# Fitting a minibinder to a DUF4304 protein

How can one small protein cover aromatic rings while also accommodating charges of both signs? That is the problem posed by this site on a DUF4304 domain-containing protein from a Clostridiales bacterium. The target's strands carry acidic E33 and D54 alongside basic R45 and R56, while a loop and helix present Y74, F76 and Y81.

Target sequence: MENSNDELEIEREMKTLFAYFIERGFSYRYFYEKGGDSSCVYIYRFQRGKDFFDLREVSGGDELNFVVYANGNYQFPSLKYLYKKEFKKFSVKHLFKKPTAQEKREFFAVLLKEETKKENFFGIKL

The 67-residue binder meets this surface with two helices and the loop between them.

Starting binder: MSKREEFEEALEEIKKDFFKFLRTFGFGSPPFNFSSSSSSGLSSEDLRKLYRQFRKTRIKNYLESLK

Backbone model:
């Protein structure tokens, strides 16, 4: 599978969307794994030292998943519960046209940037 | 709907979300390599541990969303 131009464009876009984290020493990494149902899982990882967070995307899936590893612990925060109003607006905006994968990633980046205004980012001191 | 009924609905949604999450779980990579033994899949014990961690986080987020 060719991973050249598309991967480089996605990397550029993800680094732009998550520039706040890049500027604070997080490194971006893209890779994939087989999922629990043997599908491919695409992982957009931002890592600083032992701490990281992932956006995880299943090929053909409807949602991104969010995972954090901080202070030796895994966390599975629900942005849907934390940002109910924003998720409702996003759903209404896409009632008649499914969001693209990039639109979903942009949406998560906006929410995660808002999360950085809190004292810590799921246990990661920024 | 009562607060108890709303919480029970949230618990069912969290359970459904866990099965969706399992599709995105990578068996051989950090942070999800819970077992030293197997590249062939998660044991029942590993699945129970994963669900407990998932549910704990999601219940916390639900309760925070009520404030």
């Amino acid at each position: 599978m060719e991973n050249s131009n598309d991967e480089l464009e996605i990397e550029r876009e993800m680094k732009t969307l998550f520039a706040y984290f890049i500027e604070r020493g997080f490194s971006y990494r893209y890779f994939y794994e087989k999922g629990g149902d043997s599908s491919c899982v695409y992982i957009y990882r931002f890592q600083r030292g032992k701490d990281f967070f992932d956006l995880r995307e299943v090929s053909g899936g409807d949602e991104l998943n969010f995972v954090v590893y901080a202070n030796g612990n895994y966390q599975f925060p629900s942005l849907k519960y934390l940002y109910k109003k924003e998720f409702k607006k996003f759903s209404v905006k896409h009632l008649f046209k499914k969001p693209t994968a990039q639109e979903k990633r942009e949406f998560f980046a906006v929410l995660l940037k808002e999360e950085t205004k809190k004292e810590n980012f799921f246990g990661i001191k920024l | 709907m009562s607060k108890r009924e709303e919480f029970e609905e949230a618990l069912e949604e969290i359970k459904k979300d866990f099965f969706k999450f399992l599709r995105t779980f990578g068996f051989g990579s950090p942070p999800f390599n819970f077992s030293s033994s197997s590249s062939s899949g998660l044991s029942s014990e590993d699945l129970r541990k994963l669900y407990r961690q998932f549910r704990k986080t999601r219940i916390k987020n639900y309760l925070e969303s009520l404030k």

All structures and outcomes here come from computational prediction, with nothing measured in a laboratory. Each mutant is made from, and compared with, the best design so far, called the template. Mutations are always in the binder, and target residues are labelled as such.

## 1. S29D + T57A

Loop residue S29 hydrogen-bonds to target E33, and T57 in helix 2 rests against target F76 and P77. The modelled interface improves, and this mutant becomes the template. D29 forms salt bridges with target R45 and R56, plausibly outweighing repulsion from target E33. A57 retains contact with target F76. Either mutation could be responsible.

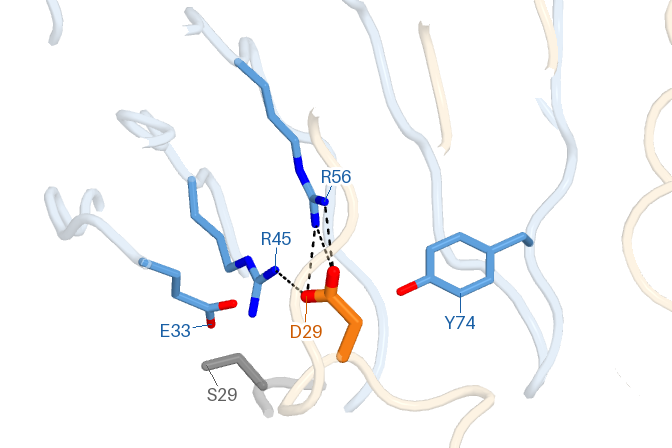
S29D, with the old side chain gray, the new one orange, and target E33, R45, R56 and Y74 blue. The close-ups each come from a single predicted structure, whose polar contacts are dashed; a bond that most other predictions lack is treated as absent in the text.

## 2. E13Q + G26N

E13 in helix 1 pairs with target K80, while loop residue G26 grazes target E33. Predicted affinity falls, so the template stays. Neutral Q13 loses the salt bridge, N26 only brushes target K34, and binder D29 loses its bridge to target R56. Weaker charge pairing is a likely cause.

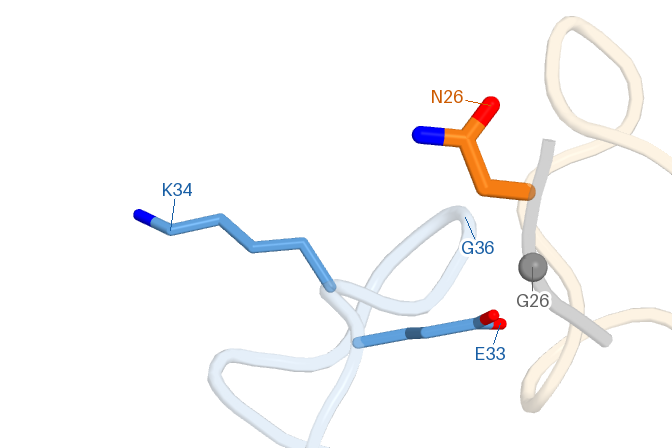
G26N with target E33, K34 and G36.

## 3. K20H + A57Q

K20 in helix 1 forms a salt bridge with target E63, and A57 sits against target F76. The pair is predicted to be very damaging and is dropped. H20 keeps a hydrogen bond in place of the bridge, while Q57 extends to target P77. Lost charge or added bulk could each be costly.

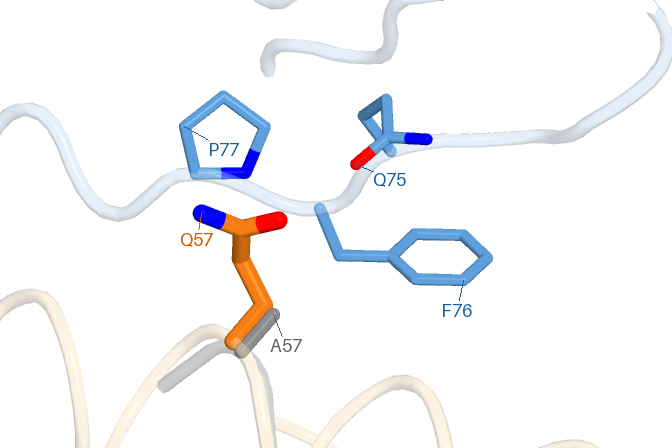
A57Q with target Q75, F76 and P77.

## 4. P30Y + R58I

Loop residue P30 lies against target Y69, and R58 in helix 2 hydrogen-bonds to the backbone of target F76 and P77. By the model, this mutant is far less likely to bind, and it is discarded. It cannot be placed reliably, so its contacts are unknown. Isoleucine's side chain cannot donate hydrogen bonds, and removing proline may loosen the loop.

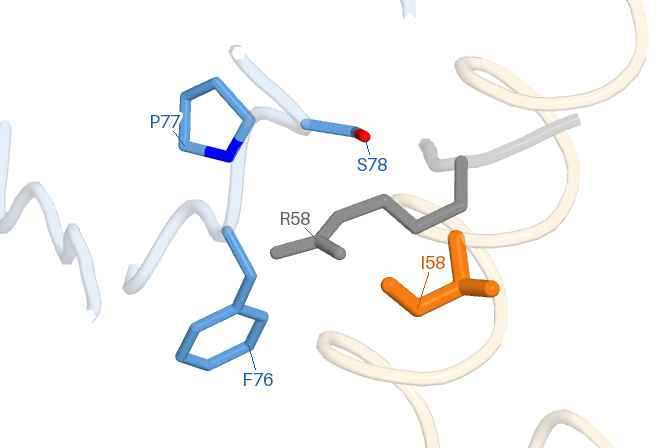
R58I with target F76, P77 and S78.

## 5. G28S + N61D

G28 in the loop skims target E33. N61 in helix 2 bonds to the backbone of target S78 and contacts target Y81 and L82. The combination is predicted to be advantageous and is carried forward. S28 now meets target F31 and hydrogen-bonds to target E33 and R45, perhaps anchoring the loop. D61 largely preserves the asparagine's contacts.

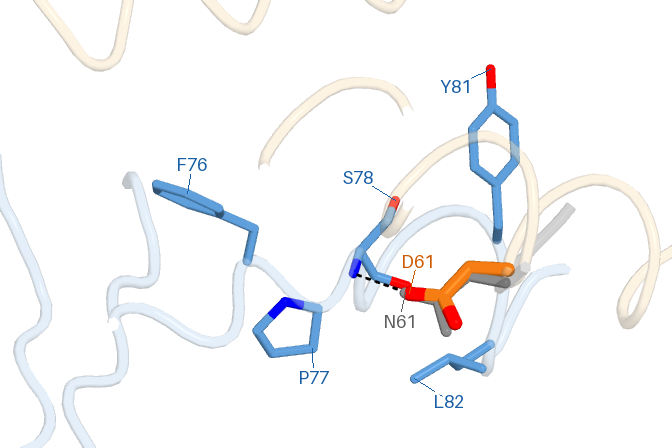
N61D with target F76, P77, S78, Y81 and L82.

## 6. R23T + A57F

R23 in helix 1 makes a backbone hydrogen bond with target G36 and a salt bridge with target D37, while A57 touches target F76. The modelled interface deteriorates sharply, and the template stands. T23 loses both bonds. F57 adds contact with target Q75, which apparently fails to compensate and may itself crowd the site.

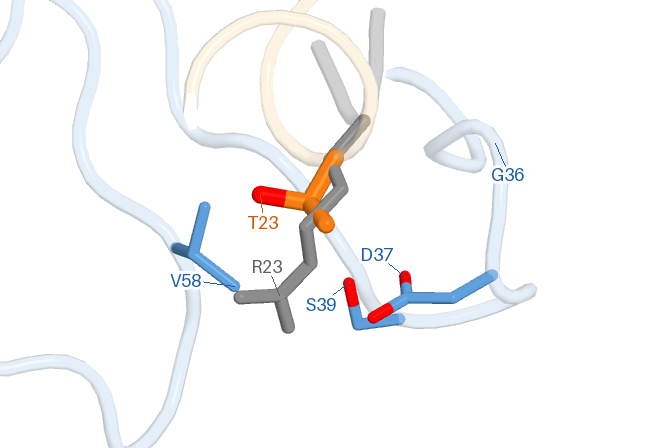
R23T with target G36, D37, S39 and V58.

## 7. E13M + L22E

In helix 1, E13 pairs with target K80, and L22 lightly touches target G36. Predicted affinity falls steeply, and neither mutation is kept. No dependable binding arrangement emerges. Methionine cannot form the salt bridge, and glutamate may be unwelcome near target D37, but both explanations are conjecture.

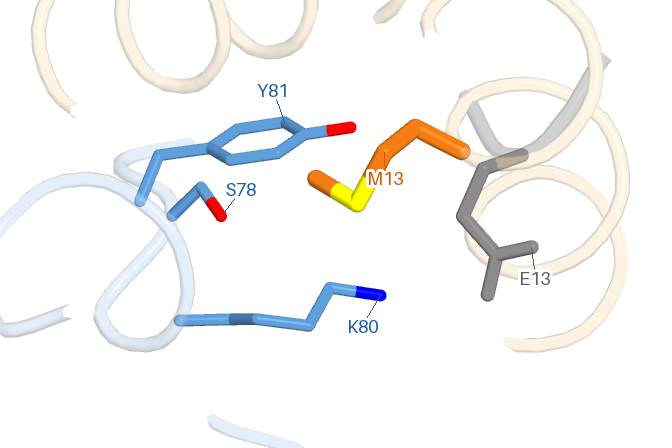
E13M laid onto the earlier design's pose, with target S78, K80 and Y81.

## 8. K16Q + F25L + F27P

K16 in helix 1 has no consistent target partner. In the loop, F25 leans on target Y74 and F27 grazes target E33. Together the mutations are expected to help, and all enter the template. Q16 remains unengaged, L25 makes only light contacts, and P27 settles against target E33. Binder E13 also gains a hydrogen bond to target Y81. Proline may stiffen the loop usefully, though its effect is not isolated.

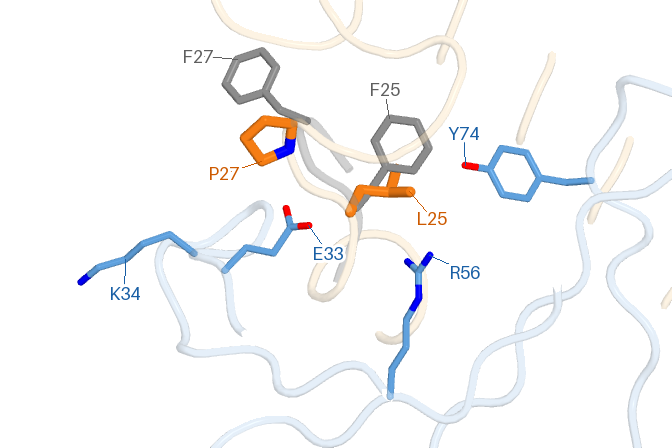
F25L and F27P with target E33, K34, R56 and Y74.

## 9. A10S + F54Y

A10 in helix 1 brushes target Y81, and F54 in helix 2 presses against target F76. Adding these hydroxyl groups is predicted to be highly damaging, so the template is retained. Local contacts look unchanged and do not explain the result. Elsewhere, binder I14 leaves target Y81 and binder D17 loses its salt bridge to target K80, suggesting that helix 1 sits less well.

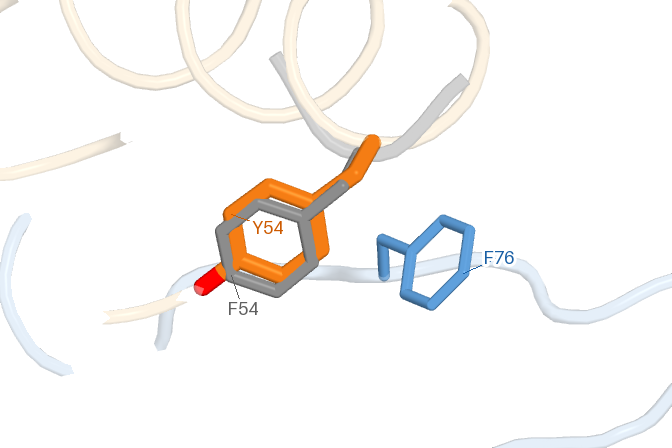
F54Y with target F76.

## 10. K15E + R58Q

K15 in helix 1 makes no lasting target contact, whereas R58 bonds to the backbone of target F76 and P77. The mutations are predicted to be tolerated, without displacing the template. E15 stays uninvolved, and Q58 preserves the backbone bonds. Hydrogen bonding therefore seems more important than positive charge at position 58.

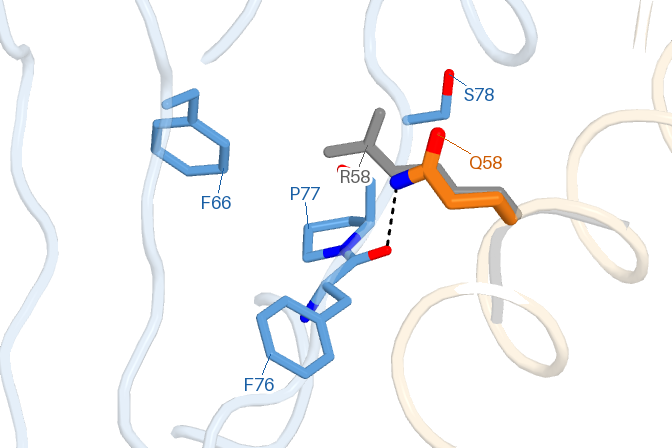
R58Q with target F66, F76, P77 and S78.

## 11. Q53F + A57E

Q53 and A57, both in helix 2, contact target F76. This pair is expected to hurt considerably and is set aside. F53 maintains its contact, and E57 reaches target Q75 and the backbone of target F76. However, binder R58 loses its bond to target P77, and binder D17 its bridge to target K80. Glutamine, phenylalanine and glutamate at 57 all accompany large losses, hinting at limited room, although none is tested alone.

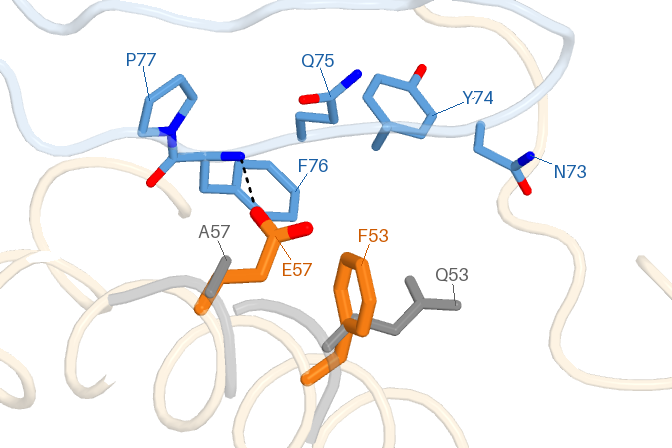
A57E and Q53F with target N73, Y74, Q75, F76 and P77.

## 12. D29S + F54K + R58F

D29 bridges to target R45 and R56, F54 contacts target F76, and R58 holds the adjoining target backbone. The modelled interface deteriorates greatly, and the mutant is dropped. The binder shifts position: S29 returns to target E33, K54 hydrogen-bonds to target F76 and S78, and F58 lies against target Y81. These contacts probably cannot replace the lost salt bridges and R58's backbone bonds.

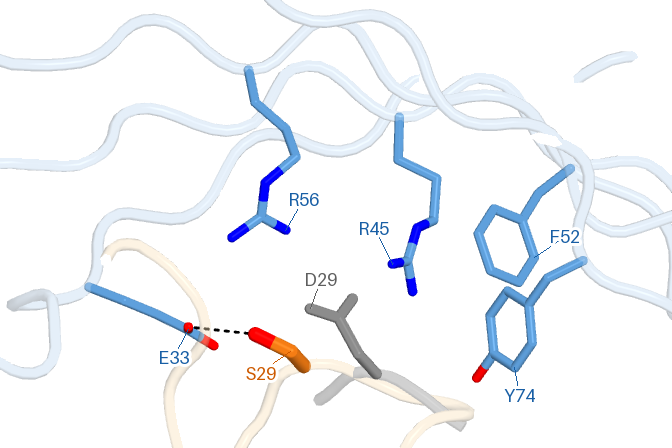
D29S with target E33, R45, F52, R56 and Y74.

## 13. F54M + R58N + D61E

Along helix 2, F54 touches target F76, while R58 and D61 bond to the target backbone from F76 to S78. Binding is much less likely, by the model, so the template remains. M54 keeps its contact, but N58 bonds only to target F76, and E61 merely grazes target L82. Binder D17 again separates from target K80. The altered side-chain lengths may fit this stretch of backbone poorly.

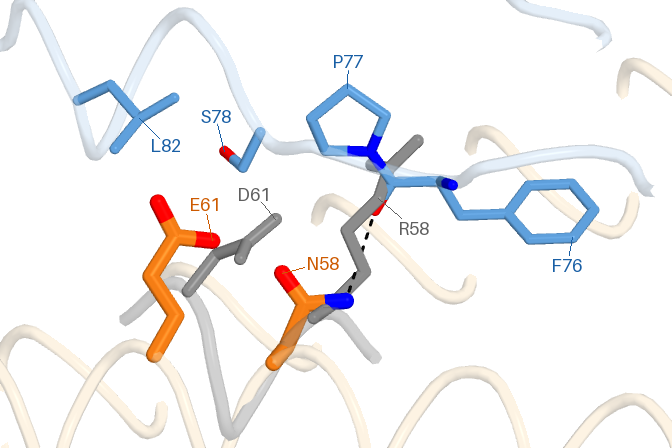
R58N and D61E, with the old binder laid onto the new pose, beside target F76, P77, S78 and L82.

## 14. F21M + S28N

F21 in helix 1 nestles among target V67, Y74 and F76, and S28 contacts target F31 and E33. Predicted affinity holds roughly steady, and the template is unchanged. N28 keeps serine's partners and adds a bond from its backbone to target R45. M21 gives up most of the ring's packing, so either that packing is dispensable or the mutations offset each other.

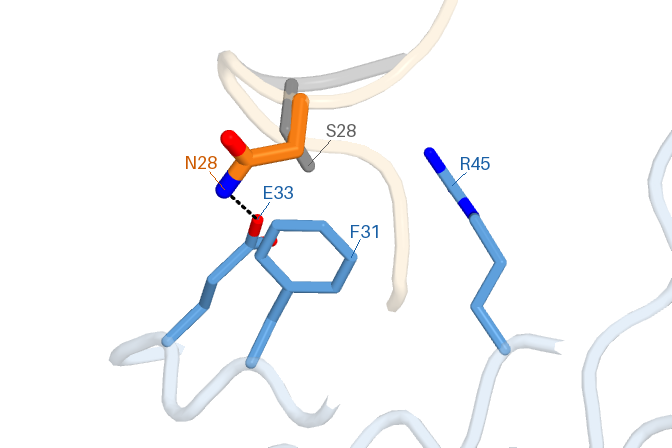
S28N with target F31, E33 and R45.

## 15. L22I + D61N

L22 skims target G36, and D61 engages target S78, Y81 and L82. The pair is expected to make little difference and is not adopted. I22 has no stable target contact, while N61 keeps aspartate's partners. Since restoring asparagine appears harmless, G28S may account for the gain in mutant 5.

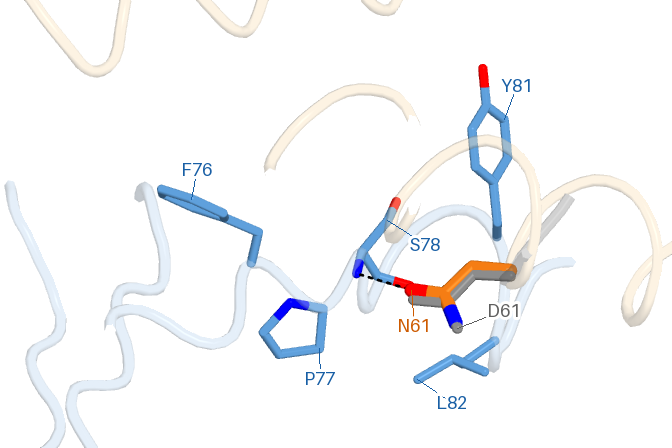
D61N with target F76, P77, S78, Y81 and L82.

## 16. F32A + S65G

Loop residue F32 has no regular partner in the template, and S65 in helix 2 rests on target Y81. Trimming both is predicted to be tolerated, though the template stays. A32 brushes target Y74 and G65 grazes target Y81, suggesting that both original side chains are peripheral.

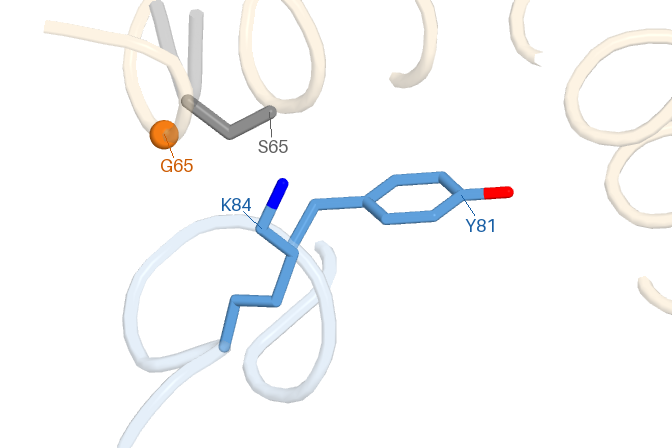
S65G with target Y81 and K84.

## 17. E13D + R58H

E13 bonds with target K80 and Y81, and R58 with the backbone of target F76 and P77. The modelled interface is about as good as before, so neither mutation is taken up. D13 keeps both partners, and H58 still hydrogen-bonds to target F76. Retaining an acid and a suitably placed donor may be sufficient.

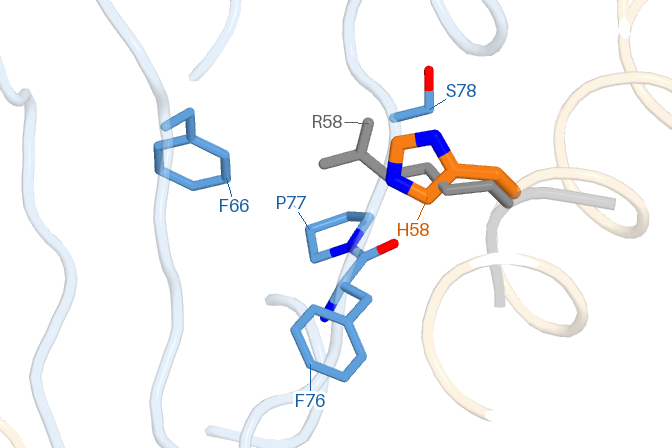
R58H with target F66, F76, P77 and S78.

## What this target wants from a binder

The best design is mutant 8, which carries K16Q + F25L + F27P + G28S + S29D + T57A + N61D. Its interface is modelled with confidence and is predicted to be far better than the starting one.

Final binder: MSKREEFEEALEEIKQDFFKFLRTLGPSDPPFNFSSSSSSGLSSEDLRKLYRQFRKARIKDYLESLK

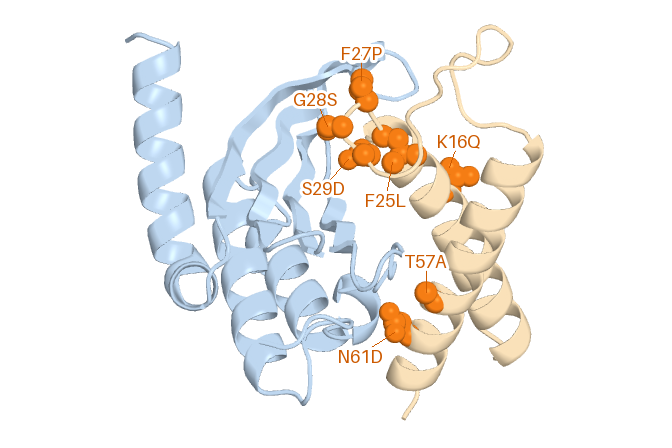
The final complex, with the target pale blue, the binder pale orange, and side chains that differ from the start as orange spheres.

Because mutations always come in groups, preferences at single positions remain inferences. In helix 1, the predictions favor acids at 13 and 17 facing target K80, and basic residues at 20 and 23 near target E63 and D37. In the loop, they favor serine or asparagine at 28, aspartate at 29 beside target R45 and R56, and possibly prolines at 27 and 30.

Around target F76, the favored helix 2 has phenylalanine at 54 and a small alanine at 57. Arginine, glutamine or histidine at 58, and aspartate or asparagine at 61, supply hydrogen bonds to the target backbone.

The predictions argue against removing helix 1's paired charges, enlarging residue 57, replacing F54, or putting a nonpolar side chain at 58. Binder positions 15, 32 and 65 appear more forgiving.